Substitutions in an antibody Fv modelled against peroxiredoxin

Target, peroxiredoxin: MAFEAESGSGHRLTVDGPPDLGGRDQGPRPMEVLLEGLGTCSAVDVVYILQRGRHSVTGCEVDIEASRADTPPKVFTAIHLHFRVSGSDLKDAVVGRAVKLSAEKYCSASIMLAEACQVTHSHEVIDAGEVSHGLSP

Starting Fv, numbered sequentially along each chain: VH: EVQLVESGGGLVQPGGSLRLSCAASGFSSSNHFIHWVRQAPGKGLEWVASILASQDATYYADSVKGRFTISADTSKNTAYLQMNSLRAEDTAVYYCARLTYSSSRRGAKDYWGQGTLVTVSS VL: DIQMTQSPSSLSASVGDRVTITCRASQSDGIRVAWYQQKPGKAPKLLIYSTDRLQSGVPSRFSGSRSGTDFTLTISSLQPEDFATYYCQQSWNLLRTFGEGTKVEIK

Folding the sequences together gives this model.
């Protein structure tokens, strides 16, 4: 049950259904793509906000965890986004504000999904003083 | 240095109450999930409850819903587990932990306390 | 809620053996698991996160994999220090569910 999607920007993505609906694990599940859209939309905003504030950002990763209802159609009931923001001399409060602004004011996907389920966020700053070379988590 | 230290364990009779504390240092606990995980003697690990204080988000295992309440005091960087209506099956070592996200692309570190023993017995 | 059924409950093996431990998730898919090692009197130690990623400082003889709803921890060549109990853990639905554990005993 694999489908190929082509965006208006001309890029392709393979999406596959779950195994019990005939999926063969050839791509992310449809609901996983929804979460990936949420996470990337939010991360873009976080990076943009921090760069506009002239902060030195070298990376942004988002861990996403979600709960679904027990019965069909198994909608998301809660989604959590944990941001790990890397950079030089980043202050926790600065990153926290950027994440809050993204999640609550600027991220279209986050604001839209928050109407349907509980969406929460947290953050962590990776600084040169906390990581000896940036390659060791 | 990130550390978690549990306290408040002890002996209590069935039907009694006990409050566990999880004192965090080396990070702001309000911006991370803090989990309680218990282990009955000779048994496996059982997740009990989680809190993300900055978002007022709490989650509970079915076995403790209605009896246990997880909370936090951000000024003390401490999470609490209020355990009411205790039963013999609640006897366990209780750990508090900051767990890595299962979807992490890079390894975040797990942090576990030493555990505090709760014994529920007549 | 997602249930994790872990097997076997115990096994005995010799140093050098390949050891395989399995956790099966209930019919929900899309989950990821972590694998923990626990020695008596100690807190659990993370070995594998996100199904197949090795935690820093963990020997490369440990690996994780998935086939459908079956998640596997493999120890390619068992060492004396690997005597311990192993747990799988899932967190995809914001709840943490552990498998029942597998005690690995050295013959």
């Amino acid at each position: 049950m694999a489908f190929e999607a082509e965006s208006g920007s001309g890029h392709r993505l393979t999406v596959d259904g779950p195994p019990d609906l005939g999926g063969r694990d050839q791509g992310p599940r449809p609901m996983e793509v929804l979460l990936e859209g949420l996470g990337t939309c939010s991360a873009v905003d976080v990076v943009y906000i921090l760069q506009r504030g002239r902060h030195s950002v070298t990376g942004c990763e988002v861990d996403i965890e979600a709960s679904r209802a027990d019965t069909p159609p198994k909608v998301f009931t809660a989604i959590h986004l944990h941001f790990r923001v890397s950079g030089s001399d980043l202050k926790d409060a600065v990153v926290g504000r950027a994440v809050k602004l993204s999640a609550e004011k600027y991220c279209s996907a986050s604001i839209m999904l928050a109407e349907a389920c509980q969406v929460t966020h947290s953050h962590e700053v990776i600084d040169a003083g906390e990581v000896s070379h940036g390659l060791s988590p | 240095e990130v550390q978690l230290v549990e306290s408040g364990g002890g002996l209590v009779q069935p039907g009694g109450s006990l409050r566990l504390s999880c004192a965090a240092s080396g990070f702001s606990s309000s911006n991370h999930f803090i989990h309680w995980v218990r282990q009955a003697p000779g048994k496996g690990l059982e997740w009990v409850a989680s809190i993300l204080a900055s978002q007022d988000a709490t989650y509970y295992a079915d076995s403790v819903k209605g009896r246990f309440t997880i909370s936090a005091d951000t000024s003390k960087n401490t999470a609490y587990l209020q355990m009411n209506s205790l039963r013999a099956e609640d006897t366990a070592v209780y750990y508090c932990a900051r767990l890595t996200y299962s979807s992490s692309r890079r390894g975040a570190k797990d942090y576990w306390g030493q555990g505090t023993l709760v014994t529920v017995s007549s | 809620d997602i249930q994790m059924t872990q097997s076997p409950s115990s096994l005995s093996a010799s140093v050098g053996d390949r050891v395989t431990i399995t956790c099966r998730a209930s019919q929900s898919d899309g989950i990821r698991v972590a694998w923990y090692q626990q020695k008596p009197g100690k807190a659990p130690k993370l070995l594998i996160y996100s199904t197949d990623r090795l935690q820093s400082g963990v020997p490369s003889r440990f690996s994780g994999s998935r086939s459908g709803t079956d998640f596997t921890l493999t120890i390619s060549s068992l060492q004396p220090e690997d005597f311990a109990t192993y747990y799988c853990q899932q967190s995809w639905n914001l709840l943490r569910t552990f498998g029942e554990g597998t005690k690995v005993e050295i013959k």

All complexes described here were modelled, and the binding outcomes were predicted from those models rather than measured.

1. The first variant combined VL Gly30Ile and Trp92Met. Gly30, in CDR-L1, had grazed target Glu32, while Trp92, in CDR-L3, had packed against target Leu35 and shared a backbone hydrogen bond with Ala66. Predicted binding under these substitutions was improved. Met92 kept the backbone bond, which requires no particular side chain, and Ile30 made no steady contact. The gain may have been indirect, since VL Ser28 now reached target Pro19 and Arg29. This variant became the parent, the best design so far and the basis for further substitution.

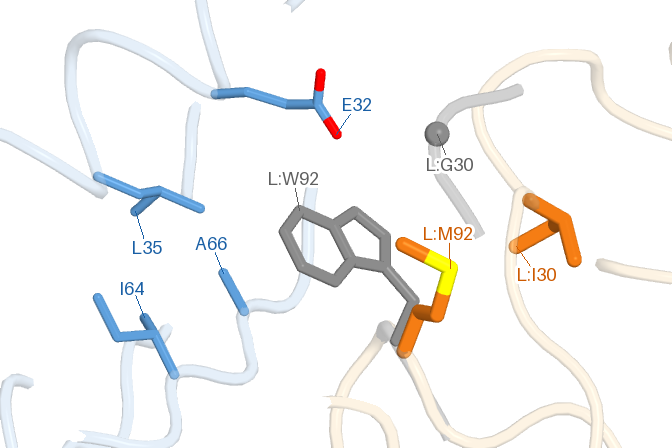
VL Trp92Met and Gly30Ile with target Glu32, Leu35 and Ala66, showing old side chains in gray, new ones in orange and target residues in blue. Only one of the repeated predictions is pictured each time, with dashes for its possible hydrogen bonds; the description keeps to bonds found in a majority of the models.

2. VH Gly107Pro, in CDR-H3, accompanied VL Ser91Thr, Asn93Asp and Leu95His, in CDR-L3. Ser91 had brushed target Glu65, and the Asn93 backbone had hydrogen-bonded to target Ser67; the other two lacked steady contacts. Introduced into the parent, the set was a predicted improvement for binding and was carried forward. Asp93 packed against and hydrogen-bonded to target Ser67, His95 lightly touched it, and Thr91 still brushed Glu65. A carboxylate suits a serine hydroxyl, and proline may have stiffened CDR-H3, but no contribution was isolated.

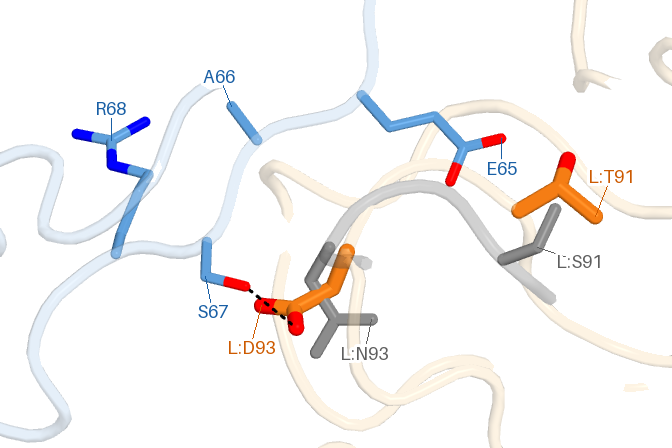
VL Asn93Asp and Ser91Thr with target Glu65 and Ser67.

3. VH Ser103Tyr was paired with VL Arg96His. Ser103 had hydrogen-bonded to target Asp63, and Arg96 had formed a salt bridge with target Glu65. The computed consequence was that binding worsened greatly, so the parent was retained. Tyr103 packed against target Ile64 instead, and His96 offered Glu65 only a hydrogen bond. Histidine is shorter than arginine and mostly uncharged, so two acidic target residues had probably lost well-matched partners.

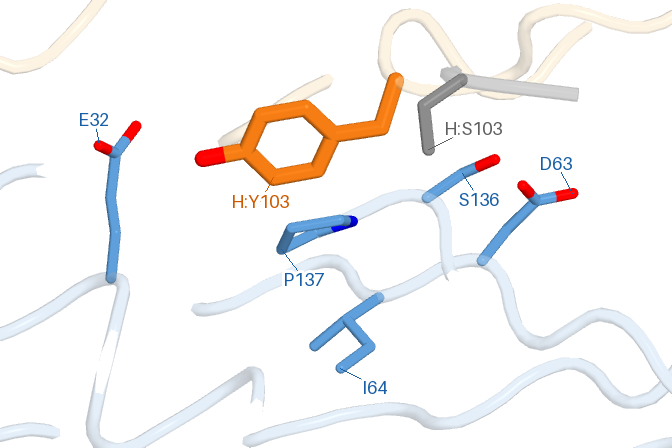
VH Ser103Tyr with target Asp63 and Ile64.

4. The substitutions here were VH Ser102Tyr and VL Ser28Lys. Ser102 had lain in slight contact with target Glu65, and the Ser28 backbone had hydrogen-bonded to target Arg29. According to the prediction, the pair made the binder far worse at holding the target, and neither was kept. The complex could not be modelled reliably. Crowding by tyrosine, or repulsion between lysine and target Arg29, was therefore only conjecture.

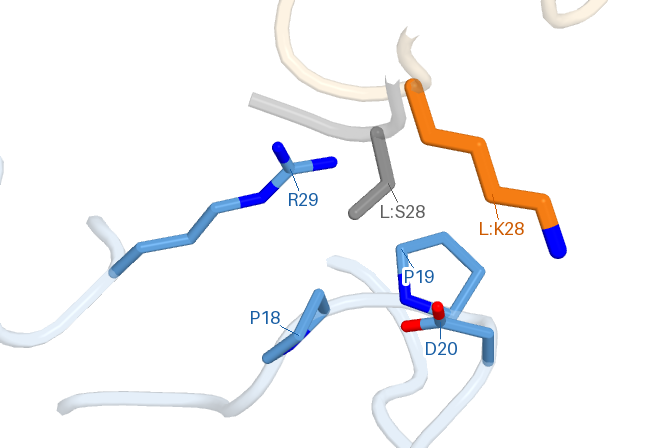
VL Ser28Lys with target Asp20 and Arg29.

5. VH Phe33Leu, in CDR-H1, was made alongside VL Leu94Ile. Phe33 had rested on target His80; Leu94 had packed against target Glu65, Ala66 and Ala78, with a backbone hydrogen bond to Ser67. With these substitutions, the modelled binder appeared to bind less tightly, and the parent stood. Both replacements kept those contacts, and Ile94 added target His80. The contacts thus did not explain the decline, although a flat aromatic ring may fit against histidine better than leucine does.

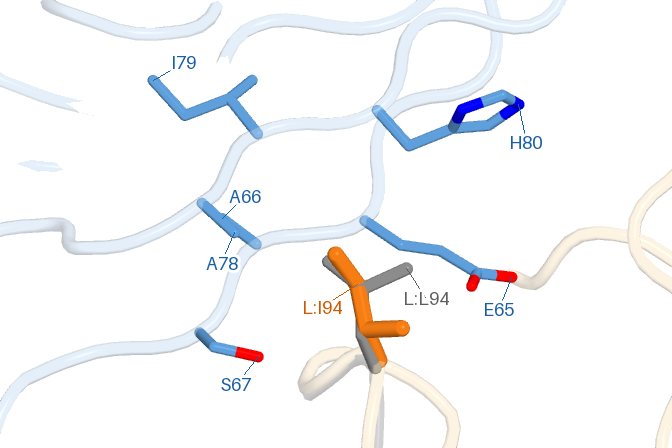
VL Leu94Ile with target Glu65, Ala66, Ala78 and His80.

6. Two CDR-H3 residues changed in VH Ser102Met and Arg106Trp. Ser102 had grazed target Glu65, whereas Arg106 had made a salt bridge to target Glu61, hydrogen-bonded to Ser86 and packed against Ile126. Predicted binding was impaired, and the variant was dropped. Trp106 spread over a broad target patch including Glu61, Arg84, Ile126 and Val131, while Met102 only brushed Asp63 and Arg84. Wider packing apparently could not replace charge pairing on this largely polar surface, though methionine may have shared the cost.

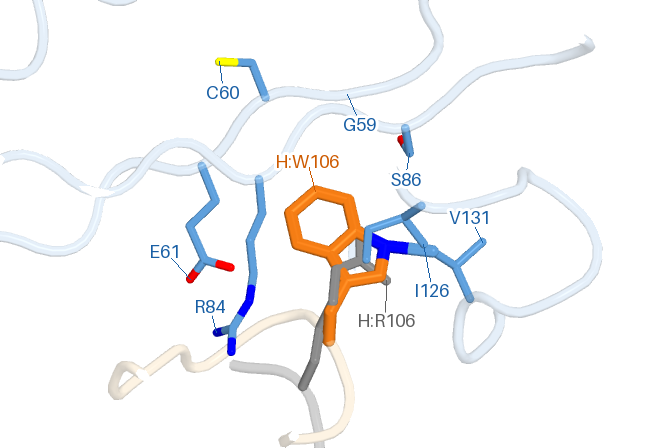
VH Arg106Trp with target Glu61, Arg84, Ser86 and Ile126.

7. VL His95Thr and Arg96Tyr altered adjacent CDR-L3 positions. His95 had lightly touched target Ser67, and Arg96 had paired with target Glu65. Introduced together, they were a predicted setback for binding and were not adopted. Thr95 had no steady contact, and Tyr96 scarcely reached Glu65. As in variant 3, losing the positive charge opposite this glutamate was a plausible cause.

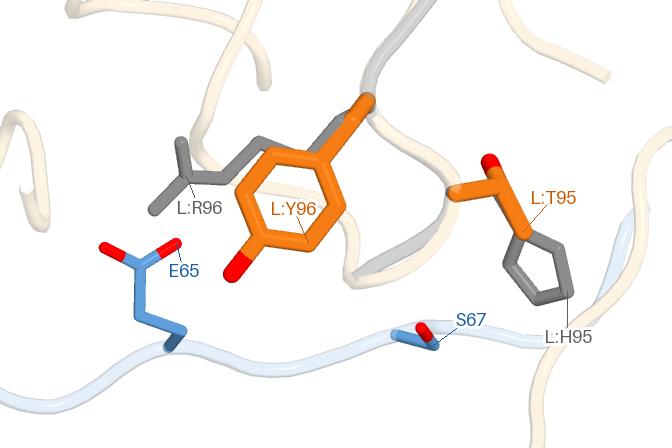
VL Arg96Tyr and His95Thr with target Glu65 and Ser67.

8. This variant joined VH Phe33Leu with VL Asp29Glu. Phe33 had packed against target His80, and Asp29 against target Arg68. The consequence in the model was that binding worsened, leaving the parent unchanged. Both contacts survived, although VL Ile31 and Leu94 lost packing on target Glu32 and Ala66, respectively. Leu33 had now appeared in two poorer variants, suggesting, without proving, a preference for phenylalanine.

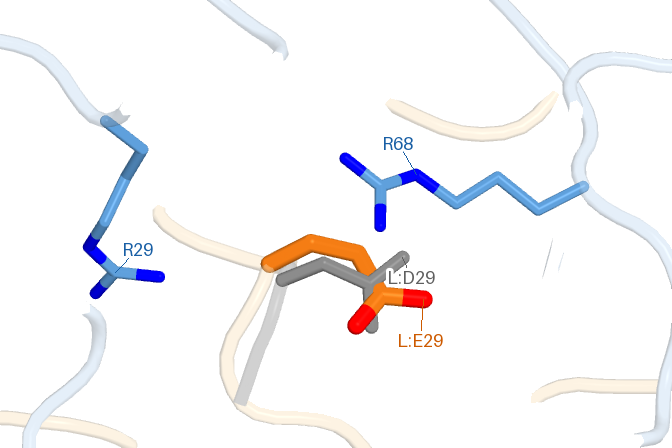
VL Asp29Glu with target Arg29 and Arg68.

9. VH Leu52Phe and Ser103Tyr were combined with VL Asp93Tyr and Arg96Ser. Leu52, in CDR-H2, had skimmed target His80, Thr120 and His121. Ser103 and Asp93 had hydrogen-bonded to target Asp63 and Ser67, respectively, and Arg96 had paired with Glu65. According to the prediction, the set made the binder much worse at holding the target, and it was discarded. No dependable arrangement of the complex emerged. Replacing three polar partners while adding three aromatic rings may have disrupted both chemistry and fit.

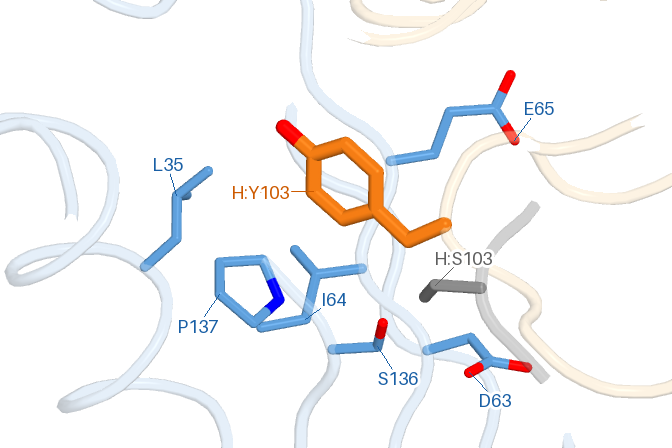
VH Ser103Tyr with target Asp63, Ile64 and Glu65.

10. Four VH substitutions came together: Leu52Ile, Ala57Pro, Tyr101Gln and Ser102Glu. Tyr101 had packed against target Asp63, His80 and His82 and hydrogen-bonded to Ser122. The others had made light contacts, Leu52 near target His80, Ala57 near Thr120 and Ser102 near Glu65. With this set, the modelled binder appeared to bind far less tightly, and the parent remained. Ile52 and Pro57 packed against target His80 and Thr120, but Gln101 retained only His82, adding a backbone bond to Arg84. Loss of the ring, and placement of Glu102 near acidic target Asp63, probably outweighed the new packing.

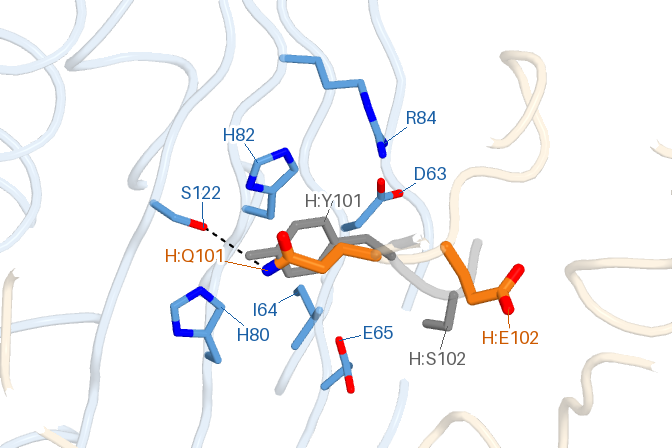
VH Tyr101Gln and Ser102Glu with target Asp63, His80, His82 and Arg84.

11. VL Asp93Asn and His95Leu restored two starting residues. Asp93 had packed against and hydrogen-bonded to target Ser67, which His95 had grazed. Predicted binding under the reversion was impaired, so Asp93 and His95 stayed. Asn93 and Leu95 made the same contacts, leaving no obvious local explanation. The comparison nevertheless indicated that at least one of these two changes from variant 2 had been useful.

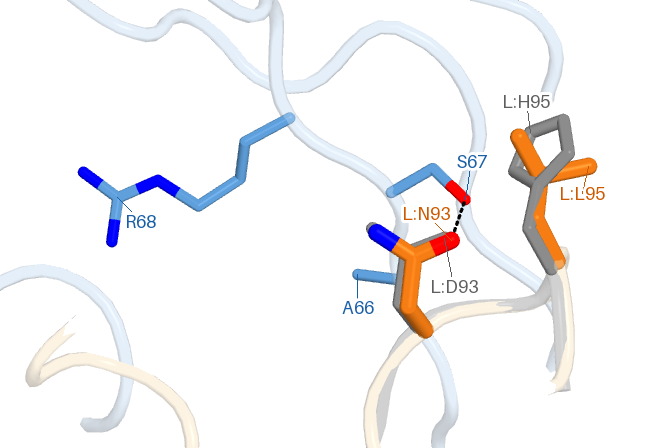
VL Asp93Asn and His95Leu with target Ser67.

12. VH Tyr59Asp, in CDR-H2, was tested with VL Ser28Asp. Tyr59 had packed against target Ala78, and the Ser28 backbone had bonded to target Arg29. Introduced into the parent, the pair was a computed setback for binding and was set aside. Asp59 made no steady contact. Asp28 kept the backbone bond and gained packing on target Pro18, but lay close to Asp20. Lost aromatic packing and repulsion between carboxylates could each have contributed.

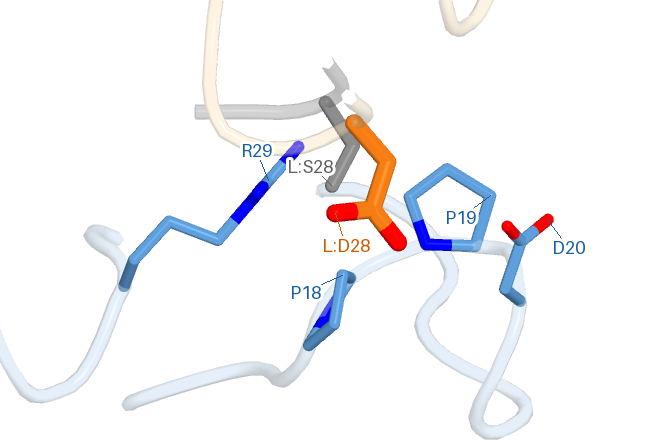
VL Ser28Asp with target Pro18, Asp20 and Arg29.

13. VH Ser102Tyr was coupled with VL Arg32Gln, in CDR-L1. Ser102 had brushed target Glu65, and Arg32 had hydrogen-bonded to the backbone of target Ile64. The predicted consequence was that binding worsened, and the parent was kept. Tyr102 only grazed target Asp63 and Glu65, while Gln32 made no steady contact. Glutamine was perhaps too short to reach the target backbone, and the added bulk of tyrosine supplied little in return.

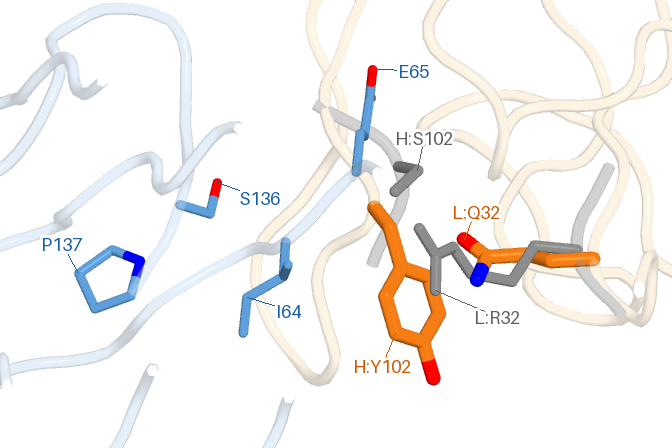
VH Ser102Tyr and VL Arg32Gln with target Ile64 and Glu65.

14. VH Tyr101Arg accompanied VL Thr91Ser, Met92Leu and Asp93Asn. Tyr101 had contacted target Asp63, His80, His82 and Ser122, while the three VL residues had met target Glu65, Ala66 and Ser67, respectively. According to the prediction, these substitutions made the binder far worse at holding the target, and none was retained. The model yielded no trustworthy complex to inspect. As in variant 10, exchanging the ring at VH 101 for a flexible chain was a suspect, though not an isolated one.

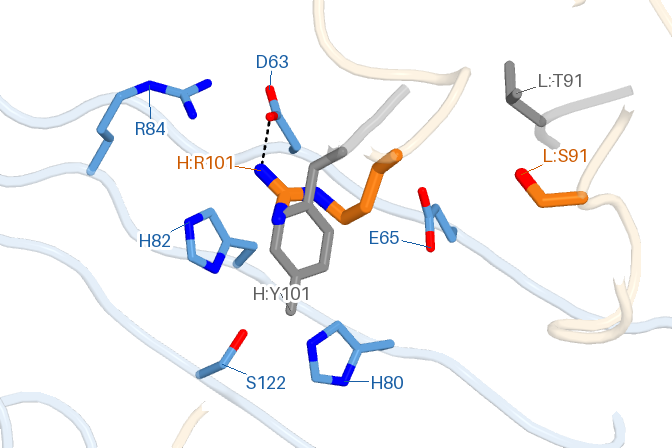
VH Tyr101Arg and VL Thr91Ser with target Asp63, Glu65, His80 and His82.

15. VL Asp29Glu and Ile30Glu changed neighbouring CDR-L1 residues. Asp29 had packed against target Arg68, and Ile30 had lacked a steady partner. With this pair, the modelled binder appeared to bind more tightly, and the variant became the parent. Glu29 only grazed target Arg68, but Glu30 packed against target Arg29 and Glu32 and formed a salt bridge with the arginine. That pairing may have offset the like charge of Glu32, although other contacts shifted too, including new hydrogen bonds from VH Asn31 to target His123.

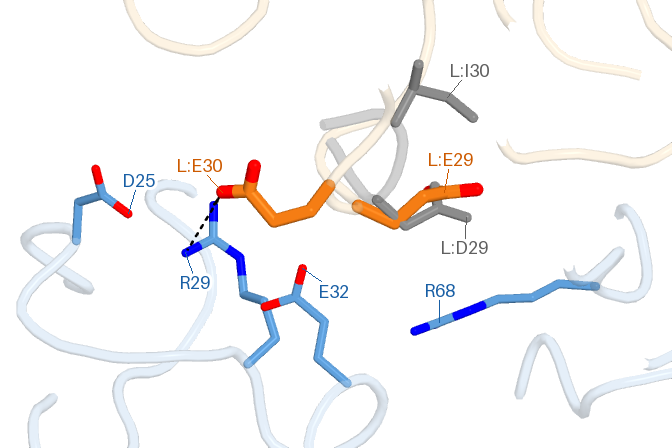
VL Asp29Glu and Ile30Glu with target Arg29, Glu32 and Arg68.

16. VL Glu29Gln was combined with VL Leu94Ser. Glu29 had lightly touched target Arg68; Leu94 had packed against target Ala78 and made a backbone bond to Ser67. Predicted binding was severely impaired, and the parent stood. Gln29 packed against Arg68, but Ser94 lost both contacts and merely brushed target Glu65. The salt bridge from VL Glu30 also disappeared. Serine was probably too small and polar to seat CDR-L3 against the alanine, though removing the charge at VL 29 may also have mattered.

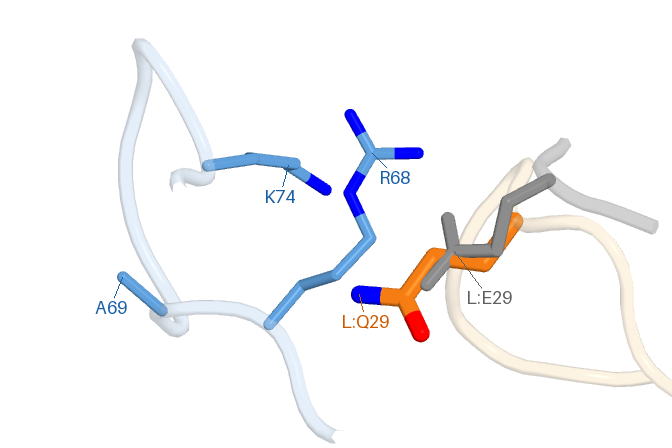
VL Glu29Gln with target Arg68.

17. VH Tyr101His was paired with VL Arg96Lys. Tyr101 had packed against target Asp63 and His82, and Arg96 had formed its salt bridge with target Glu65. Introduced together, they were predicted to be roughly neutral for binding, and the parent was retained. His101 preserved the packing and added a hydrogen bond to His82, while Lys96 preserved the salt bridge. A ring and a positive charge, respectively, seemed to be what these positions needed. The VL Glu30 salt bridge was lost without evident net cost, suggesting that it was not essential.

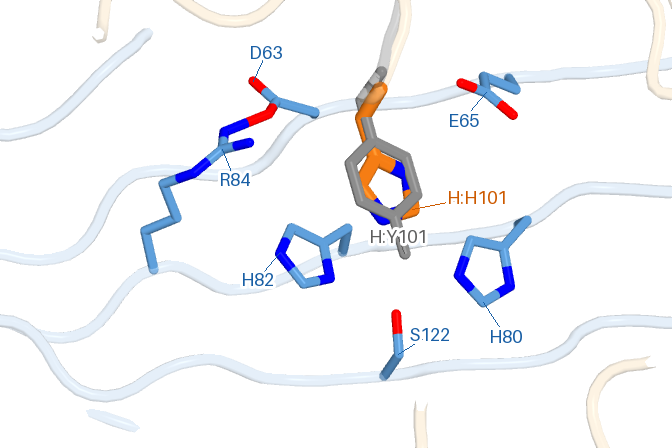
VH Tyr101His with target Asp63 and His82.

The best design overall was variant 15, predicted to bind far better than the starting Fv. It carried VH Gly107Pro and VL Asp29Glu, Gly30Glu, Ser91Thr, Trp92Met, Asn93Asp and Leu95His.

Final sequence: VH: EVQLVESGGGLVQPGGSLRLSCAASGFSSSNHFIHWVRQAPGKGLEWVASILASQDATYYADSVKGRFTISADTSKNTAYLQMNSLRAEDTAVYYCARLTYSSSRRPAKDYWGQGTLVTVSS VL: DIQMTQSPSSLSASVGDRVTITCRASQSEEIRVAWYQQKPGKAPKLLIYSTDRLQSGVPSRFSGSRSGTDFTLTISSLQPEDFATYYCQQTMDLHRTFGEGTKVEIK

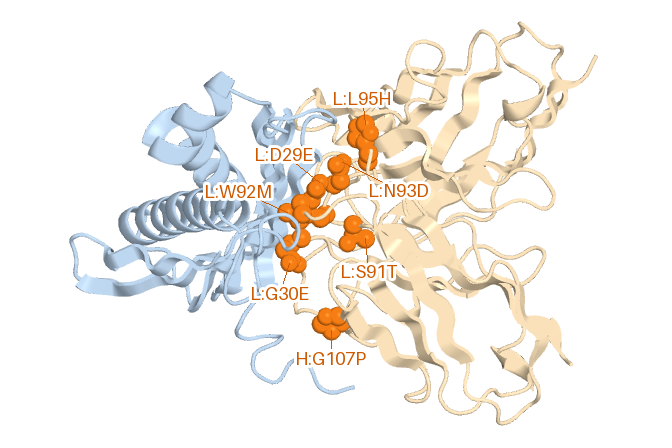
The final complex, with the target in pale blue, the binder in pale orange and side chains that differ from the start as orange spheres.

Because substitutions were always combined, preferences at individual positions remained inferences. The predictions favored complementing the target's acidic strand with a positive side chain at VL 96 for Glu65, arginine at VH 106 for Glu61, and serine at VH 103 for Asp63. They favored rings at VH 33, 101 and 59, against target His80, His82 and Ala78, respectively, with leucine at VL 94 also covering Ala78. Along the same strand, VL Met92 and Arg32 bonded to the target backbone, and VL Asp93 with His95 was preferred beside target Ser67. At the edge, an acidic VL 30 facing target Arg29 appeared useful but dispensable.

The changes to avoid, according to the predictions, were removing the positive charges opposite target Glu61 and Glu65, enlarging VH Ser102 or Ser103, giving up the aromatic rings, shrinking VL Leu94, and placing carboxylates beside target Asp20 or Asp63.